The target is a co-chaperone DjlA N-terminal domain-containing protein from Gammaproteobacteria.

Target sequence: MRLEMLDKHLAEKIKVVSEEKRRSAVRVACELAVQICPVDLHVVDESLRQLLSGYKLSIEQVSKLERLAAQLDEEYFNLHDSQNEERELNPQALHLFSQARAVSALAFAGRDDSIESATEAIYEAASAIDDGQVLNAVFSVLSEI

Starting antibody Fv, with heavy (HC) and light (LC) chains each numbered sequentially: VH: QVQLQESGPGLVAPSQSLSITCTVSGFDVAEYTINWVRQPPGKGLEWLGMILVTGFTLYNSALKSRLSISKDNSKSQVFLKMNSLHTDDTARYYCARDENSNPAYWGQGTTVTVSS VL: DIVLTQSPASLSASVGETVTITCRASGNLKGNLAWYQQKQGKSPQLLVYYATKLADGVPSRFSGSGSGTQYSLKINSLQPDDFGSYYCQHGVYPSTFGGGTKLEIK

Co-folded model of the target and the binder:
């Protein structure tokens, strides 16, 4: 489970909390990732709104999010690898990476309610920001009585 | 028509607490992030915090220990509370609805003066 | 926390001129930068979001640009209604505003 690589304690906690708390943690992670790393596309805004309202995403919406994340990842790799031979952090490439992670988080969250999808959504959301804000927000939600 | 209106105490003594209510209309407060921003007289804008759709709150780092944001969706209201007031907390206080991750629809603001 | 440094702090210009206001960030904003206009005694109004997108109803003579840590607001063909204060703000939380730029008509 990739989330263990970021925070082993949190990864164990997500497995044992109620479905309701797990769902709340996924929602706050996705909301925060999109808030900070916005993607100005209707499918992203609509998918987040549906997720936050408790509606399931259709298989078609999830597939569209997955394709969008893959396109953003491809642009990131092309830009990151091409000019500098690496080492230098390209601000545009970092932006693409963060957007791809936020979209991927929505795709995992929309796929199903399994523990596996929840942990992947949180992992992707946390990777979008990379300053611990998502992990702290998730921990806070999971620790509420 | 999207509207936000702040209501606060006007004058408050130092060391007391501030409570401001943001009453909204023309939209469902449960579906939008609401920000709080203040502006001291003759000075710039200062972000105080926000409450996300999920109910999660984020705060200005310097003020976090004194701030609390909450909401009551059934009353279409968002609340700002600030403890241990100083005269430096004298400002116009705004609530604003988020759009595209930014405060977009603002109330007219309410002036709070912290003075003996 | 990311600090936004706005320049200039004040600016005088004539109607019809083009002006540019800059906002520098102490860290990468990933394009999450907005611009606001505030006229005397009024609430702030959103002009630009996501660094380059115009908010609804904002005239096309306003434009935003920039990426990473460097951002600008440009006003073409300055009109009498454009003077007031301008603020940048980032959405990489906790959020902060720039110190403001007062735009005055000559």
């Amino acid at each position: 489970m990739r989330l263990e690589m970021l925070d082993k304690h949190l990864a164990e906690k997500i497995k044992v909390v109620s479905e309701e708390k797990r769902r709340s943690a996924v929602r706050v992670a996705c909301e925060l990732a999109v808030q900070i790393c916005p993607v100005d596309l209707h499918v992203v805004d609509e998918s987040l709104r549906q997720l936050l309202s408790g509606y399931k995403l259709s298989i078609e919406q999830v597939s569209k999010l997955e394709r969008l994340a893959a396109q953003l990842d491809e642009e990131y790799f092309n830009l990151h690898d091409s000019q500098n031979e690496e080492r230098e952090l390209n601000p545009q490439a970092l932006h693409l990476f963060s957007q791809a992670r936020a979209v991927s988080a929505l795709a995992f969250a929309g796929r199903d309610d399994s523990i596996e999808s929840a942990t992947e959504a949180i992992y992707e959301a946390a990777s979008a920001i990379d300053d611990g804000q998502v992990l702290n927000a998730v921990f806070s939600v999971l620790s509420e009585i | 028509q999207v509207q936000l209106q702040e209501s606060g105490p006007g004058l408050v003594a130092p060391s007391q607490s501030l409570s401001i209510t943001c009453t909204v209309s023309g939209f469902d407060v449960a579906e939008y992030t609401i920000n709080w921003v203040r502006q001291p007289p003759g000075k710039g804008l200062e972000w105080l915090g926000m409450i996300l759709v999920t109910g999660f709150t984020l705060y200005n780092s310097a003020l976090k220990s004194r701030l609390s944001i909450s909401k009551d969706n059934s009353k279409s209201q968002v609340f700002l509370k600030m403890n241990s007031l100083h005269t430096d907390d004298t400002a116009r206080y705004y609530c604003a609805r988020d759009e595209n991750s930014n405060p977009a629809y603002w109330g007219q603001g309410t002036t709070v003066t912290v003075s003996s | 926390d990311i600090v936004l440094t706005q320049s200039p702090a004040s600016l005088s210009a004539s109607v019809g001129e083009t002006v540019t206001i800059t906002c520098r960030a102490s860290g990468n904003l990933k394009g999450n930068l907005a611009w606001y206009q505030q006229k005397q005694g009024k609430s702030p109004q959103l002009l630009v979001y996501y660094a380059t997108k115009l908010a609804d109803g904002v005239p096309s003579r306003f434009s935003g640009s920039g990426s990473g840590t460097q951002y600008s607001l440009k006003i073409n063909s300055l009109q009498p209604d454009d003077f007031g204060s301008y603020y940048c703000q980032h959405g990489v939380y906790p959020s902060t505003f720039g110190g403001g730029t007062k735009l005055e008509i000559k």

All structures and effects on binding are computed; none has been measured.

## Variant 1: LC V92A

LC V92A sharply reduces predicted target engagement relative to the starting design, which remains the baseline. LC Val92, in CDR-L3, only grazes target Ile36, whereas the alanine rests against target Pro38 in a shifted pose. HC Phe56 and Leu58 gain packing with target Leu32, but hydrogen bonds are lost from HC Asp98 to target Gln35 and from LC Lys30 to target His95 and Ser98. The valine may therefore help position the binder.

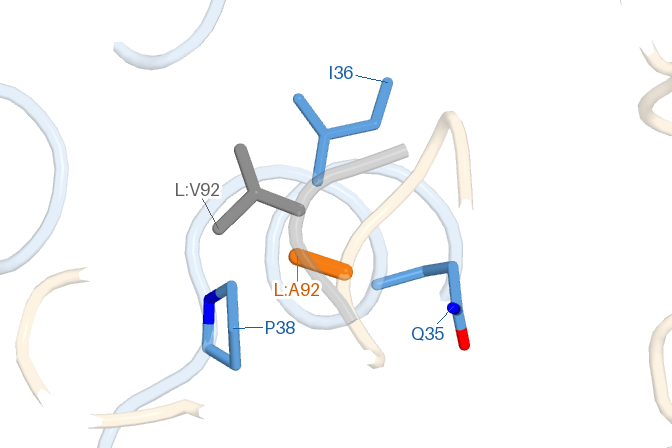
LC V92A near target Gln35, Ile36 and Pro38, with the old side chain gray, the new one orange and target residues blue. Throughout, dashed lines are the polar contacts of just the one model drawn; the text follows the consensus of the predictions, so the two can differ.

## Variant 2: HC L52R and S101P

Under HC L52R and S101P, the predicted interface becomes much weaker, and the baseline stands. Originally, HC Leu52 in CDR-H2 lies against target Glu31, while HC Ser101 in CDR-H3 contacts target Gln35 and hydrogen-bonds to its backbone. The variant cannot be placed reliably. Arginine adds length and charge, and proline removes a hydroxyl and constrains the loop; either could be responsible.

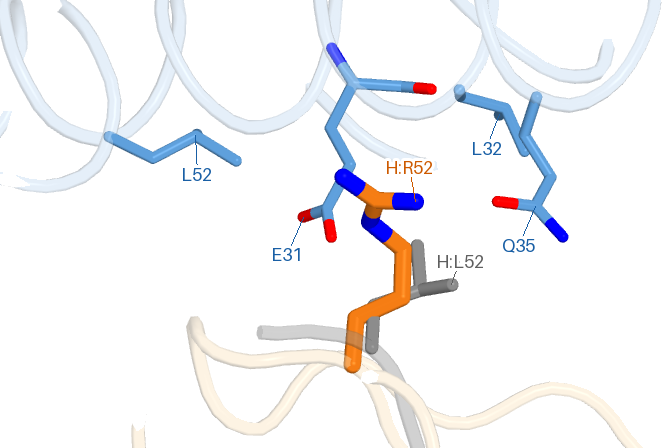
HC L52R beside target Glu31, Leu32, Gln35 and Leu52.

## Variant 3: LC V92F

LC V92F is predicted to impair binding severely and is dropped. The valine's light contact with target Ile36 gives way to an uncertain binding geometry. Since both alanine and phenylalanine fare poorly, this position may need valine's intermediate size or branched shape.

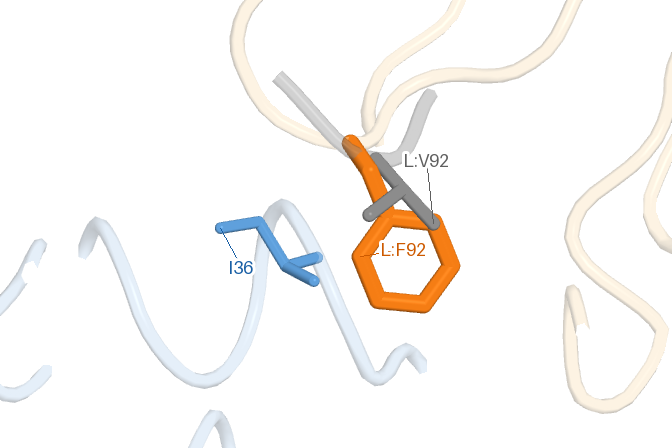
LC V92F beside target Ile36.

## Variant 4: LC K53R and Y93G

Against LC K53R with Y93G, the baseline keeps a large advantage in predicted binding. LC Lys53, in CDR-L2, forms a salt bridge with target Asp40. LC Tyr93, in CDR-L3, leans on target Gln35 and Ile36, hydrogen-bonding to Gln35 and, through its backbone, to Gln133. No dependable pose emerges for the variant. Arginine preserves the charge while glycine deletes the ring, making Y93G the likelier cause, though the pair does not establish this.

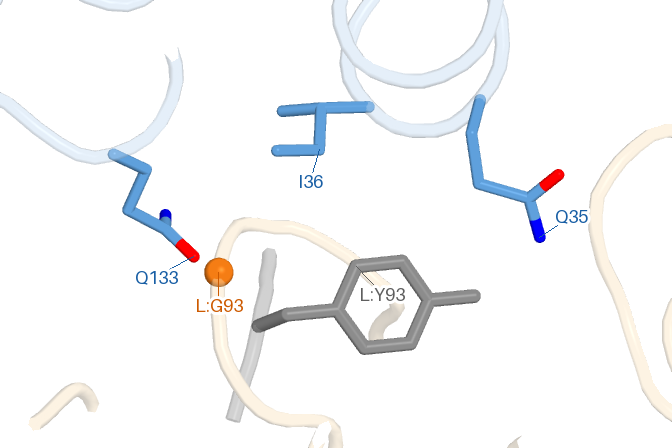
LC Y93G beside target Gln35, Ile36 and Gln133.

## Variant 5: HC L58Y and LC G91D

With HC L58Y and LC G91D, modelled engagement falls far below the baseline, and neither is kept. HC Leu58 in CDR-H2 brushes target Leu32 and Gln133, and LC Gly91 in CDR-L3 brushes target Gln35 and Ile36. The variant's placement is unresolved. Added bulk at either site, or a charge near Ile36, may be hard to accommodate.

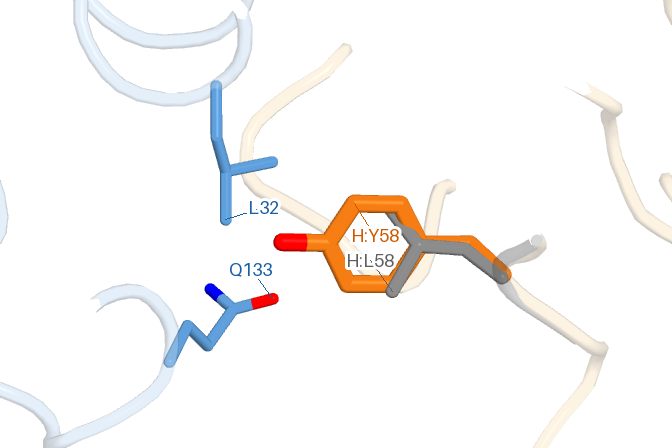
HC L58Y beside target Leu32 and Gln133.

## Variant 6: HC F56V

Under HC F56V, the computed interface weakens greatly, so phenylalanine stays. This CDR-H2 ring covers target Val28 and Ala137, and without it the binder has no well-defined position. Valine is also hydrophobic but is probably too short to span these helical residues.

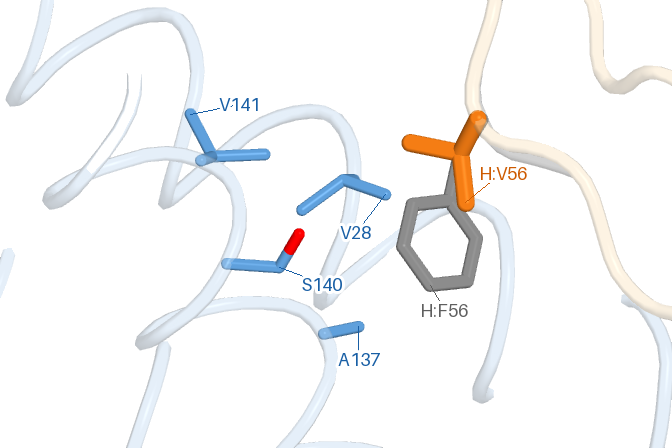
HC F56V beside target Val28, Ala137, Ser140 and Val141.

## Variant 7: HC S101Y and LC K30F

HC S101Y with LC K30F is predicted to improve binding, and the pair enters the baseline. HC Tyr101 gives up serine's hydrogen bond to the target Gln35 backbone but lies across target Val34, Gln35 and Pro38 and hydrogen-bonds to Asp45. In CDR-L1, LC Phe30 trades lysine's hydrogen bonds with target His95, Ser98 and Ala128 for packing against Pro91, Gln92 and His95.

HC Leu52, Thr54 and Phe56 add contacts with target Gln35, Glu31 and Leu32, respectively. Meanwhile, HC Asp98 loses its hydrogen bond to target Gln35, and LC Asn32 loses those to the target backbone at Gln35 and Ile36. Broader packing appears to outweigh these losses, although neither replacement can be credited alone.

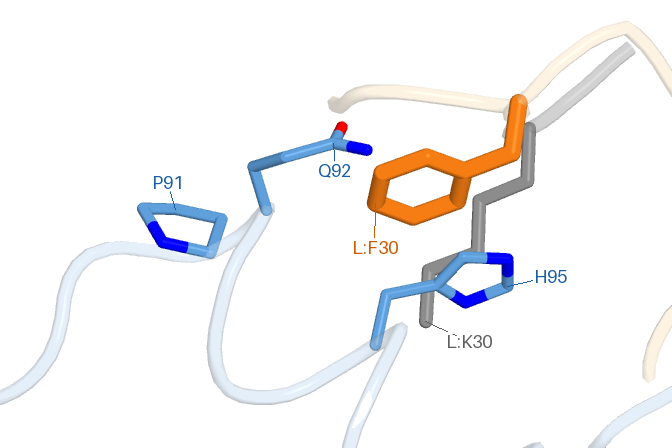
LC K30F beside target Pro91, Gln92 and His95.

## Variant 8: HC L52P

Compared with HC L52P, the baseline is far ahead in predicted binding and is retained. HC Leu52 now nestles against target Glu31, Leu32 and Gln35, of which proline reaches only Glu31. New packing between HC Tyr101 and target Asp45 does not compensate. Leucine's reach probably matters, and proline may also distort CDR-H2.

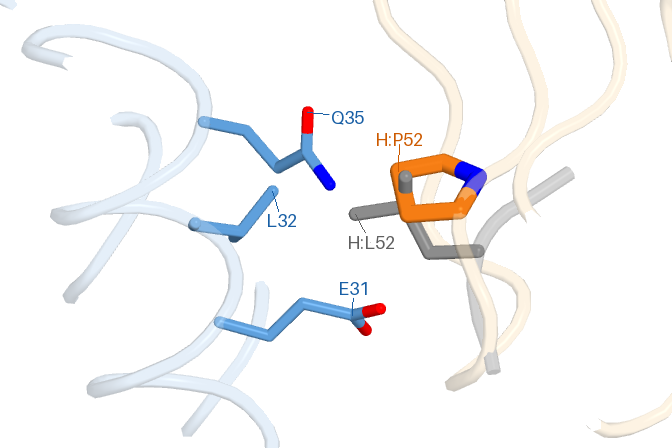
HC L52P beside target Glu31, Leu32 and Gln35.

## Variant 9: HC L58V and Y101F

HC L58V with Y101F greatly lowers predicted engagement, leaving the baseline unchanged. The variant yields no trustworthy pose. Valine shortens the side chain that meets target Leu32, while phenylalanine keeps the ring but lacks the hydroxyl that bonds to target Asp45. Either loss could explain the result.

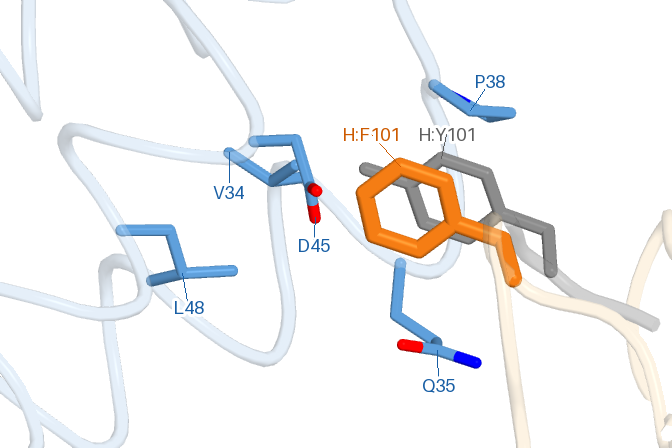
HC Y101F beside target Val34, Gln35, Pro38, Asp45 and Leu48.

## Variant 10: LC Y93G

Under LC Y93G alone, the modelled interface becomes far weaker, and tyrosine is retained. In this baseline it sits against target Ile36; with glycine, the binder's placement is uncertain. Removing the ring probably costs hydrophobic contact and loosens CDR-L3. This could also account for variant 4, leaving LC K53R unjudged.

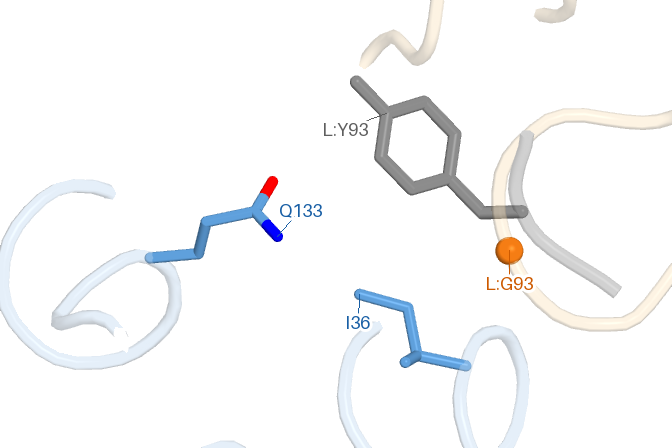
LC Y93G beside target Ile36 and Gln133.

## Variant 11: HC D98Q

HC D98Q is expected to improve binding and is carried forward. HC Asp98, in CDR-H3, has had no stable target contact since variant 7, whereas glutamine hydrogen-bonds to target Gln35. Its longer, neutral side chain can both donate and accept hydrogen bonds, which plausibly restores this connection.

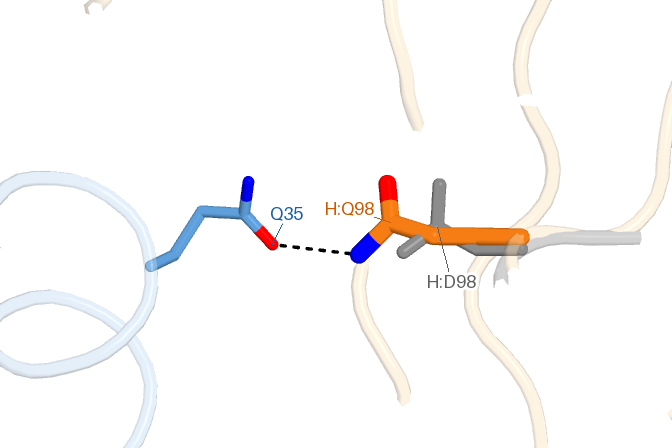
HC D98Q beside target Gln35.

## Variant 12: LC G91T

LC G91T roughly ties with the baseline in predicted binding and is not adopted. Glycine skims target Gln35, and threonine makes no persistent target contact. A small, uncharged side chain seems tolerable here but adds nothing evident.

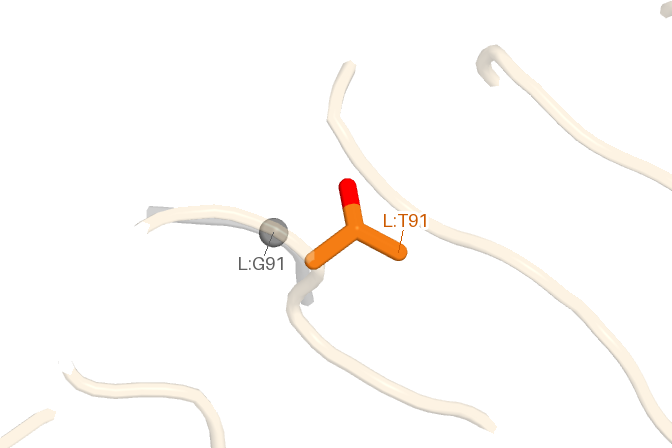
LC G91T, with no target residue close enough to be drawn.

## Variant 13: HC F56K and LC F30W

HC F56K with LC F30W leaves computed engagement far below the baseline, so both phenylalanines remain. HC Lys56 keeps contact with target Leu32 but loses Val28 and Ala137, and HC Leu52 also loses target Leu32. LC Trp30 preserves packing with target Pro91, Gln92 and His95 and adds a hydrogen bond to His95. Together with variant 6, this points to loss of the HC Phe56 ring, although tryptophan's effect is not isolated.

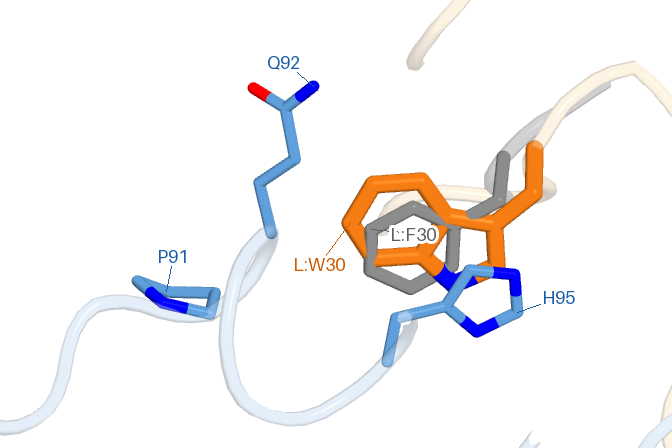
LC F30W beside target Pro91, Gln92 and His95.

## Variant 14: LC Y93G

Under LC Y93G, now alongside HC Gln98, the predicted interface becomes weaker, and the baseline is kept. Tyrosine's packing against target Ile36 gives way to glancing contacts with Gln35 and Ile36. The penalty is smaller than in variant 10, but the ring still appears useful.

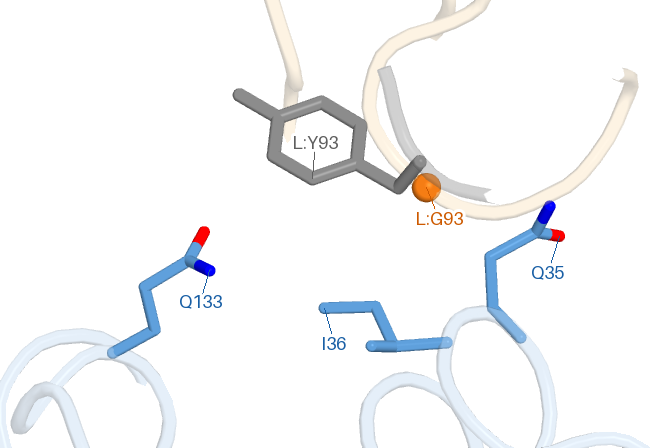
LC Y93G beside target Gln35, Ile36 and Gln133.

## Variant 15: LC F30I

LC F30I is predicted to impair binding substantially and is discarded. Isoleucine retains target His95 but loses Pro91 and Gln92. This helical surface seems to suit a broad, flat ring better than a branched aliphatic side chain.

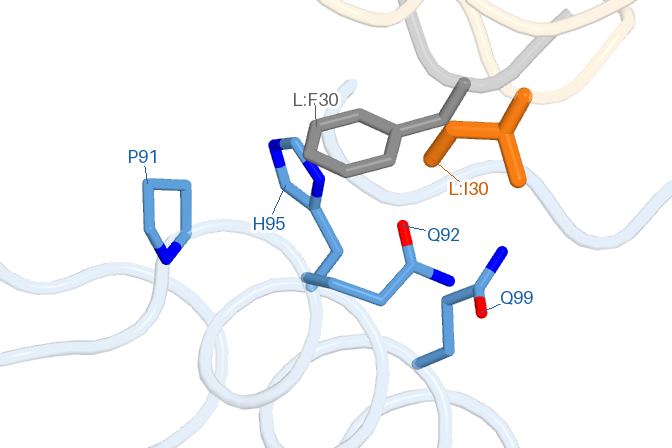
LC F30I beside target Pro91, Gln92, His95 and Gln99.

## Final design and target preferences

The best design is variant 11, carrying HC D98Q, HC S101Y and LC K30F. Its predicted binding is far better than that of the starting design, and its interface is modelled with confidence.

Final sequence: VH: QVQLQESGPGLVAPSQSLSITCTVSGFDVAEYTINWVRQPPGKGLEWLGMILVTGFTLYNSALKSRLSISKDNSKSQVFLKMNSLHTDDTARYYCARQENYNPAYWGQGTTVTVSS VL: DIVLTQSPASLSASVGETVTITCRASGNLFGNLAWYQQKQGKSPQLLVYYATKLADGVPSRFSGSGSGTQYSLKINSLQPDDFGSYYCQHGVYPSTFGGGTKLEIK

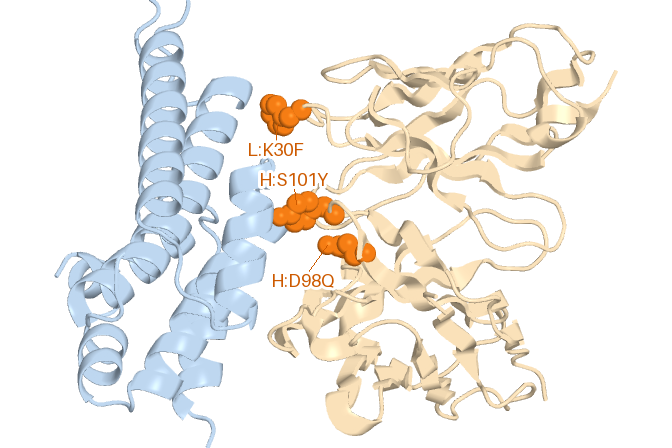
The final complex, with the target pale blue, the binder pale orange and side chains that differ from the start shown as orange spheres.

The predictions favor aromatic coverage of several target patches: HC Phe56 over Val28, Leu32 and Ala137; HC Tyr101 over Val34, Gln35 and Pro38; LC Phe30 over Pro91, Gln92 and His95; and LC Tyr93 against Ile36. HC Leu52 and Leu58 supply aliphatic packing around target Leu32.

Polar partners complete the modelled interface. HC Gln98 bonds to target Gln35, HC Tyr101 to target Asp45, and HC Val53 and Thr54 to target Glu31, while LC Lys53 pairs with target Asp40. Of these, only Gln98 is tested by a single replacement.

The predictions disfavor removing the rings at HC Phe56, LC Phe30 or LC Tyr93, placing proline at HC Leu52, and either shrinking or enlarging LC Val92, despite its slight contact with the target.